The target was an archaeal ArnR1-like winged helix-turn-helix domain-containing protein.

Target sequence: MARVYKDYKVYCCFTLNRLVSELGIDLYQPGLEDKLDEILKGQPSISKEEIKHEIRSNHFMTSKVIEKLEEDGLVKVEKVEGKYGIKITKEGVLYVRKYNQFFMSIYREQIRDHYRFGGMPHWAREVEK

Starting minibinder sequence: MTGREAAELMRTLLEVLKQKGYEKEADVFLKELDAGAAAIGDDKKLKAYLEALAQRAEKVFKEAKNPFRVLIDLIRQ

All structures and binding outcomes described here were predicted by computation, and none was measured in an assay.

## Variant 1: Leu9Trp

The change Leu9Trp was made in helix 1 of the binder, where the leucine lay against target Tyr99, Phe102 and Phe103. The predicted outcome for binding was a large decline from the starting design. The variant could not be placed reliably on the target, so its contacts were unknown. The indole ring may have been too bulky for the space among these aromatic residues. Leu9 was kept.

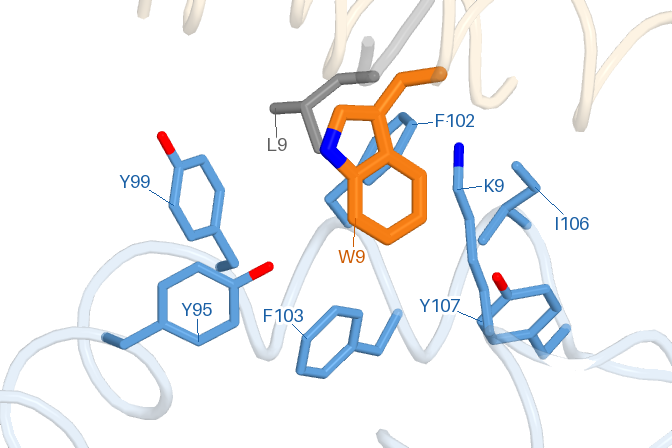
Binder change Leu9Trp, with the old side chain in gray, the new one in orange and target residues, including Tyr99, Phe102 and Phe103, in blue. These views use one predicted model apiece and draw its polar contacts as dashes; the description keeps to bonds found in a majority of the models.

## Variant 2: Val16Lys

Val16Lys replaced a helix 1 valine of the binder that rested on target Tyr107. This variant was predicted to be a much weaker binder than the best design so far, still the starting sequence. No dependable model of the complex emerged. A long, charged side chain was probably a poor substitute for a compact nonpolar contact, and Val16 stayed.

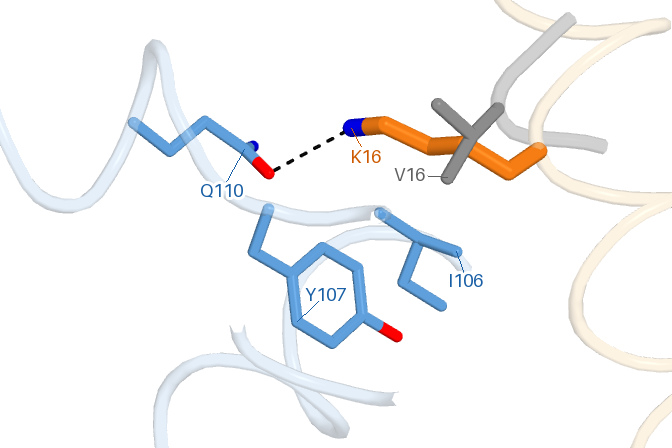
Binder change Val16Lys beside target Ile106, Tyr107 and Gln110.

## Variant 3: Val16Met

Val16Met put a flexible, uncharged side chain in place of the same valine on target Tyr107. Following this change, the complex was predicted to be less stable. Binder Met16 touched target Ile106 instead of Tyr107. Elsewhere, binder Glu5 and Lys20 gained salt bridges to target Lys98 and Glu109, respectively, and binder Val70 reached target Gln101. These additions apparently did not make up for the valine's fit against the tyrosine, and the change was dropped.

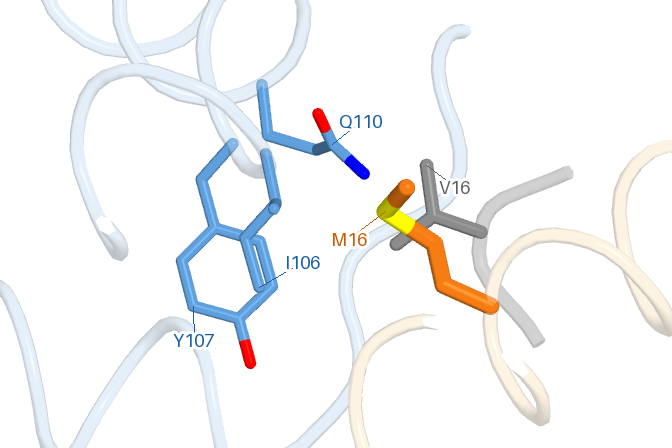
Binder change Val16Met beside target Ile106, Tyr107 and Gln110.

## Variant 4: Met1Pro

Met1Pro altered the binder's N-terminal loop residue, which contacted target Tyr99. The variant was predicted to associate with the target more readily than the best design so far. Pro1 kept the tyrosine contact and also lay against target Lys98. Its rigid ring may have offered a compact nonpolar surface while steadying the start of helix 1. Met1Pro was carried forward.

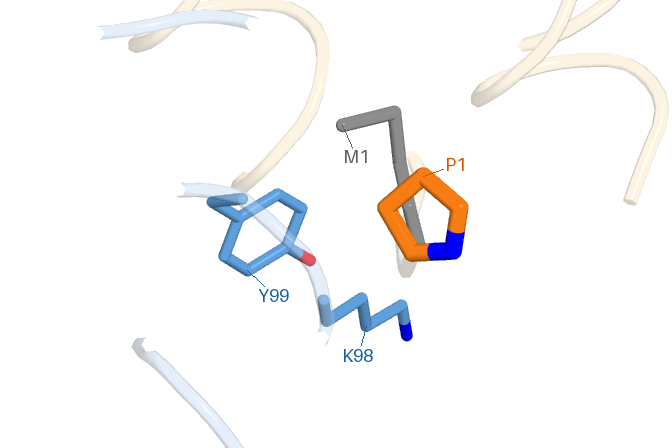
Binder change Met1Pro with target Lys98 and Tyr99.

## Variant 5: Leu71Ile

Leu71Ile exchanged a leucine in binder helix 4, which sat against target Phe102, for its isomer. For this variant, predicted binding deteriorated sharply. Ile71 still met the phenylalanine, but binder Pro67 lost contact with target Ser105. Isoleucine branches closer to the backbone, which may have shifted how helix 4 sat on the target. Leu71 was retained.

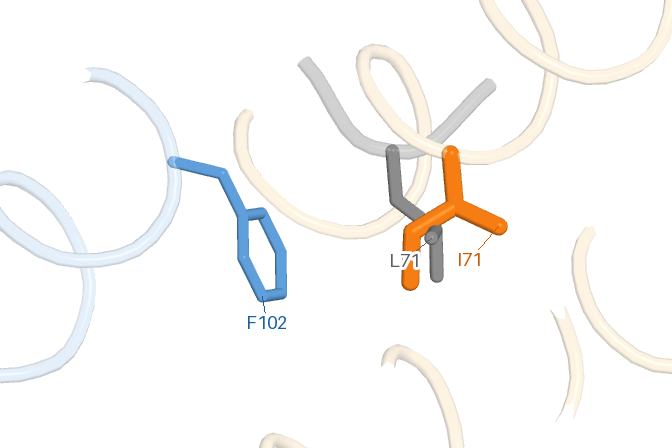
Binder change Leu71Ile next to target Phe102.

## Variant 6: Leu71Val

Leu71Val shortened the same binder side chain facing target Phe102. The predicted outcome was a large loss of affinity. Val71 still touched that ring, but binder Leu13 no longer did, while binder Glu5 settled against target Tyr99. Valine and isoleucine both branch at the beta carbon, so the results together suggested a need for leucine's shape or its greater preference for helices. Leu71 again stayed.

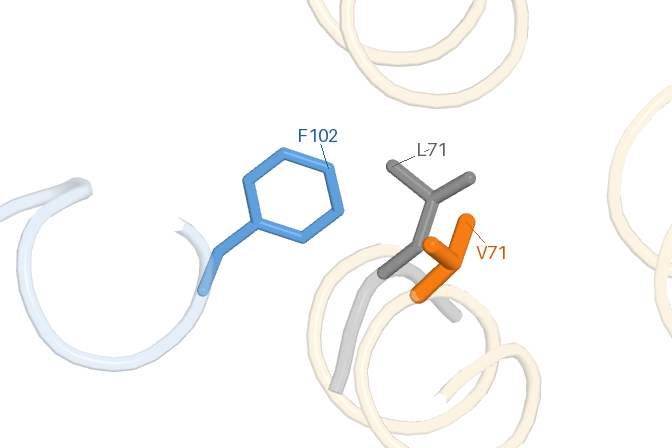
Binder change Leu71Val next to target Phe102.

## Variant 7: Val70Ala

The change Val70Ala trimmed the neighboring residue in binder helix 4, which also contacted target Phe102. The computed outcome for binding was a steep decline. Ala70 only grazed the ring, probably leaving too little nonpolar surface to cover it. The change was not kept.

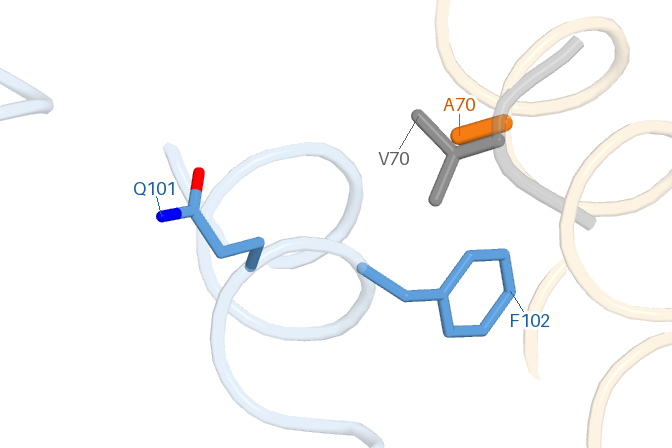
Binder change Val70Ala with target Gln101 and Phe102.

## Variant 8: Lys20Leu

Lys20Leu removed a positive charge from binder helix 1, where the lysine made only marginal contact with target Glu109. This variant was predicted to be a weaker binder than the best design so far. Leu20 found no consistent partner, and binder Thr12 lost both its hydrogen bond to target Lys9 and its contact with target Ile106. The lysine's attraction to the glutamate may have helped position the helix even without close contact. Lys20 remained.

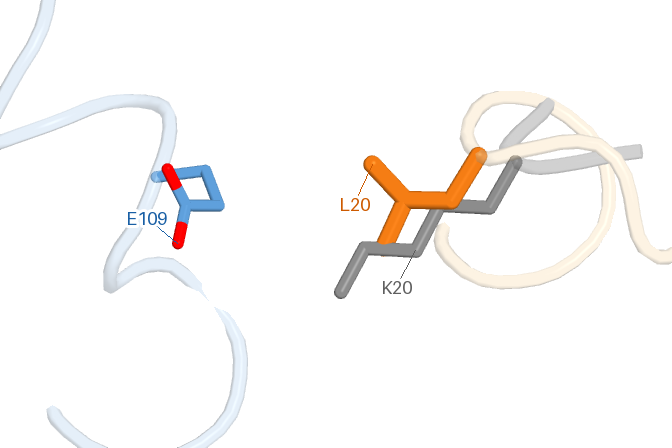
Binder change Lys20Leu near target Glu109.

## Variant 9: Thr12Asp

Thr12Asp introduced a negative charge into binder helix 1, where the threonine hydrogen-bonded to target Lys9 and touched target Ile106. Following this change, the complex was predicted to be more stable. Asp12 formed a salt bridge with target Lys9, and binder Glu8 gained one with the same lysine. This charge pairing probably outweighed the threonine's nonpolar contact. Thr12Asp was carried forward alongside Met1Pro.

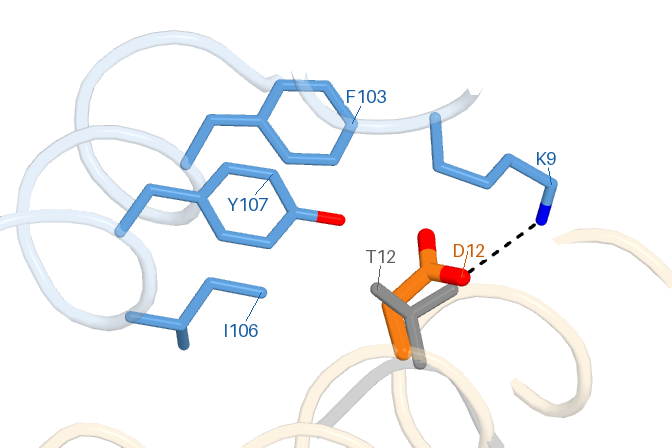
Binder change Thr12Asp among target Lys9, Phe103, Ile106 and Tyr107.

## Variant 10: Pro1Leu

Pro1Leu replaced the binder's terminal proline, which rested on target Tyr99 in the best design so far. The variant was predicted to associate with the target far less readily. Leu1 touched the same tyrosine, so the contacts did not explain the difference. Loss of proline's rigidity was a possible cause, consistent with its earlier advantage over methionine. Pro1 was kept.

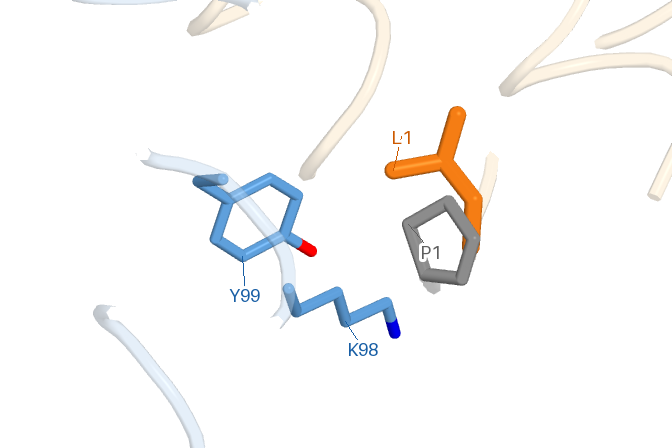
Binder change Pro1Leu with target Lys98 and Tyr99.

## Variant 11: Val16Leu

Val16Leu lengthened the nonpolar binder side chain that met target Tyr107. For this variant, binding was expected to deteriorate greatly. Like methionine, Leu16 contacted target Ile106 in place of Tyr107, while binder Asp12 added close contact with target Lys9. Hydrophobicity alone thus seemed insufficient without valine's short, branched shape. Val16 was retained.

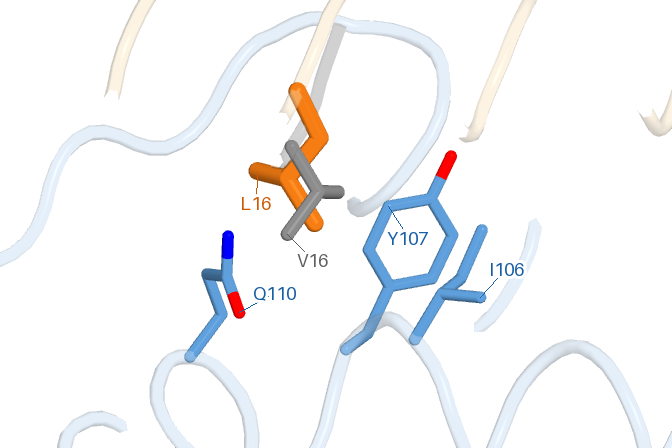
Binder change Val16Leu beside target Ile106, Tyr107 and Gln110.

## Variant 12: Pro1Tyr

Pro1Tyr placed an aromatic residue at the binder's N-terminus, where the proline touched target Tyr99. The predicted outcome was a large loss of affinity. The variant's position on the target was uncertain, so no new contacts could be assigned. As with leucine, giving up the constrained proline ring may have been costly. Pro1 stayed.

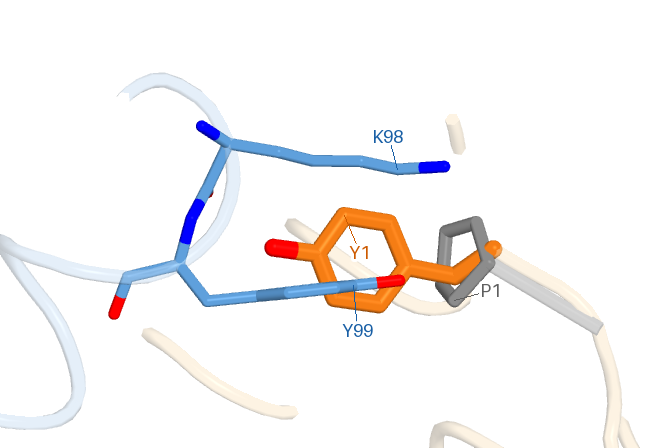
Binder change Pro1Tyr, with the variant overlaid on the earlier design's pose, near target Lys98 and Tyr99.

## Variant 13: Asp12Gly

The change Asp12Gly removed a binder side chain that formed a salt bridge with target Lys9. The modelled outcome for binding was a large decline. Gly12 merely brushed target Ile106, binder Glu8 lost its own bridge to target Lys9, and binder Pro67 parted from target Ile106. The missing charge probably contributed, and glycine may also have loosened helix 1. Asp12 was kept.

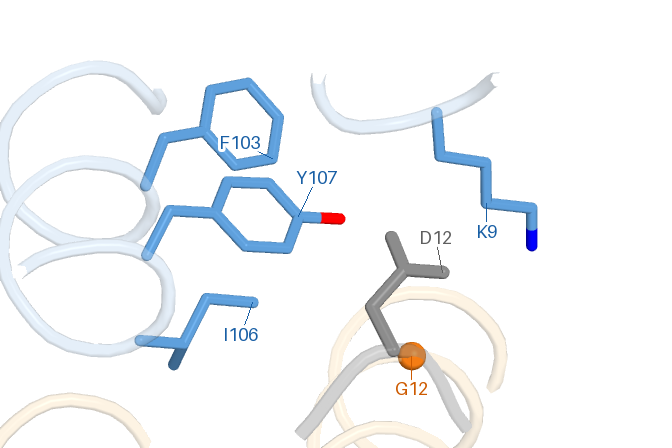
Binder change Asp12Gly among target Lys9, Phe103, Ile106 and Tyr107.

## Variant 14: Val70Ile

Val70Ile added a carbon to the binder's helix 4 valine, which lay against target Phe102. This variant was predicted to be a stronger binder than the best design so far. Ile70 spanned target Gln101 and Phe102, although binder Leu74 lost contact with the latter. The order from alanine through valine to isoleucine suggested that fuller nonpolar coverage helped here. Val70Ile was carried forward with Met1Pro and Thr12Asp.

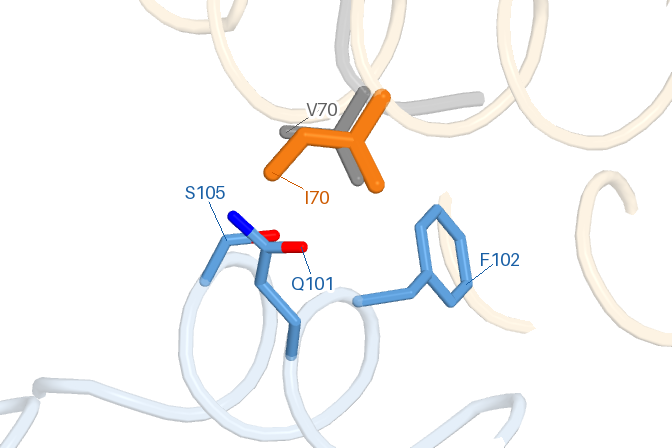
Binder change Val70Ile with target Gln101, Phe102 and Ser105.

## Variant 15: Pro1Tyr with Ile70 present

Pro1Tyr was next made in the binder carrying Ile70, where the proline contacted target Lys98 and Tyr99. Following this change, the complex was predicted to be much less stable. Tyr1 reached the same target residues, but binder Ile70 lost contact with target Gln101. The local contacts offered no explanation, though a bulkier, less constrained terminus may have altered the binder's seating. Pro1 was retained.

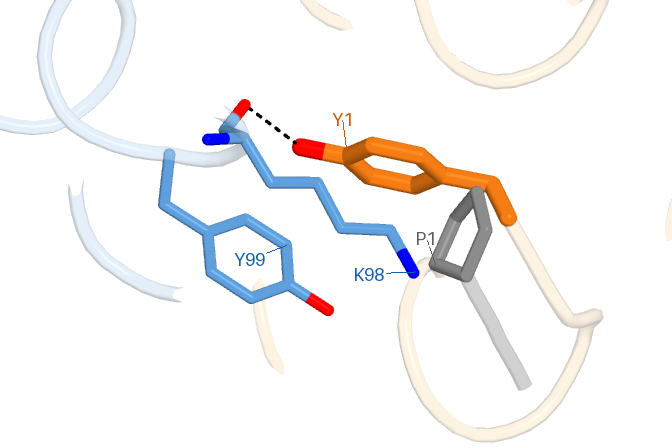
Binder change Pro1Tyr with target Lys98 and Tyr99.

## Variant 16: Val16Trp

Val16Trp substituted a large aromatic side chain for the binder valine on target Tyr107. The variant was predicted to associate much less readily than the best design so far. Trp16 lay against target Ile106 and hydrogen-bonded to its backbone, and binder Asp12 added close contact with target Lys9. As with methionine and leucine, the new interactions apparently could not replace the lost fit against target Tyr107. Val16 stayed.

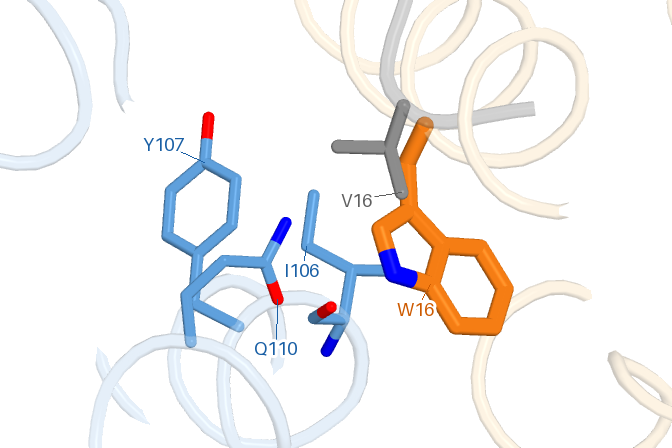
Binder change Val16Trp beside target Ile106, Tyr107 and Gln110.

## Variant 17: Asp12Glu

Asp12Glu lengthened the acidic binder side chain paired with target Lys9. For this variant, predicted binding persisted essentially unchanged. Glu12 kept the salt bridge, lay against target Lys9, Ile106 and Tyr107, and hydrogen-bonded to that tyrosine, while binder Pro67 gained contact with target Ser105. However, the glutamate also approached the negatively charged target Asp7, and repulsion may have offset the added contacts. Asp12 was kept.

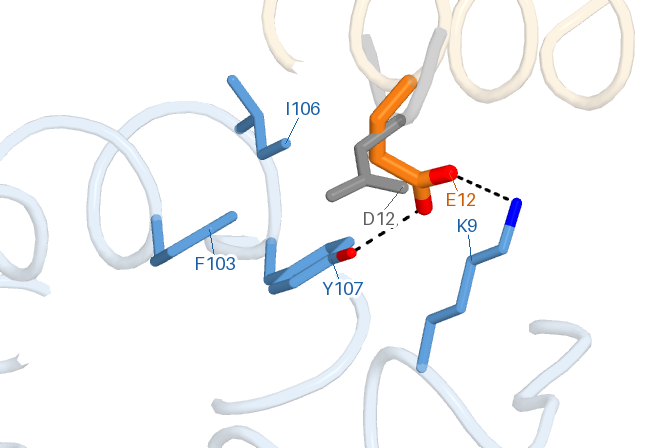
Binder change Asp12Glu among target Lys9, Phe103, Ile106 and Tyr107.

## The best design and the target's preferences

The best design overall combined Met1Pro, Thr12Asp and Val70Ile. It was predicted to bind far better than the starting design, and its interface was modelled with confidence.

Final sequence: PTGREAAELMRDLLEVLKQKGYEKEADVFLKELDAGAAAIGDDKKLKAYLEALAQRAEKVFKEAKNPFRILIDLIRQ

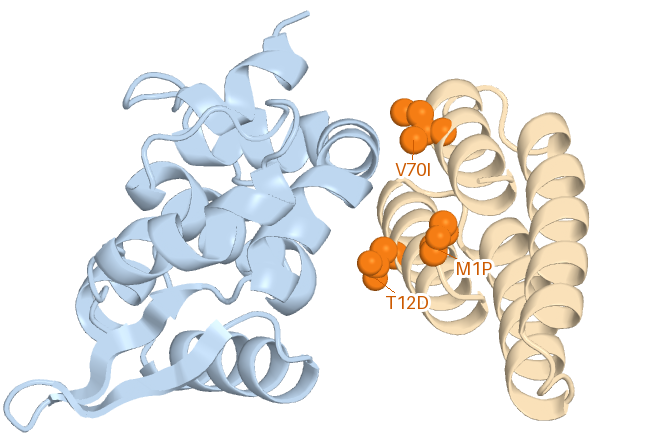
The whole final complex, with the target in pale blue, the binder in pale orange and the side chains that differ from the start as orange spheres.

The predictions favored a closely fitted aliphatic surface over the target's aromatic helix face. From binder helix 1, Leu9 met target Tyr99, Phe102 and Phe103, Leu13 met target Phe102 and Ile106, and Val16 met target Tyr107. From binder helix 4, Ile70 and Leu71 covered target Phe102, flanked by binder Pro67 on target Ile106 and binder Leu74 on target Tyr99. Shape mattered at each varied site in this patch: the preferred residues were leucine at 9 and 71, valine at 16 and isoleucine at 70.

Around this patch, the predictions favored a rigid binder Pro1 against target Lys98 and Tyr99, together with complementary charges. Aspartate or glutamate served about equally at binder position 12 opposite target Lys9. In the final model, binder Glu8 paired with that lysine too, binder Lys20 paired with target Glu109, and binder Glu5 hydrogen-bonded to target Tyr99.

In the binder, the predictions disfavored tryptophan at 9, longer side chains at 16, beta-branched residues at 71, truncation at 70, larger and more flexible residues at 1, and removal of the charge at 12 or 20. Added contacts were a poor guide to predicted affinity when they came at the expense of a well-fitted one, such as that of binder Val16 with target Tyr107.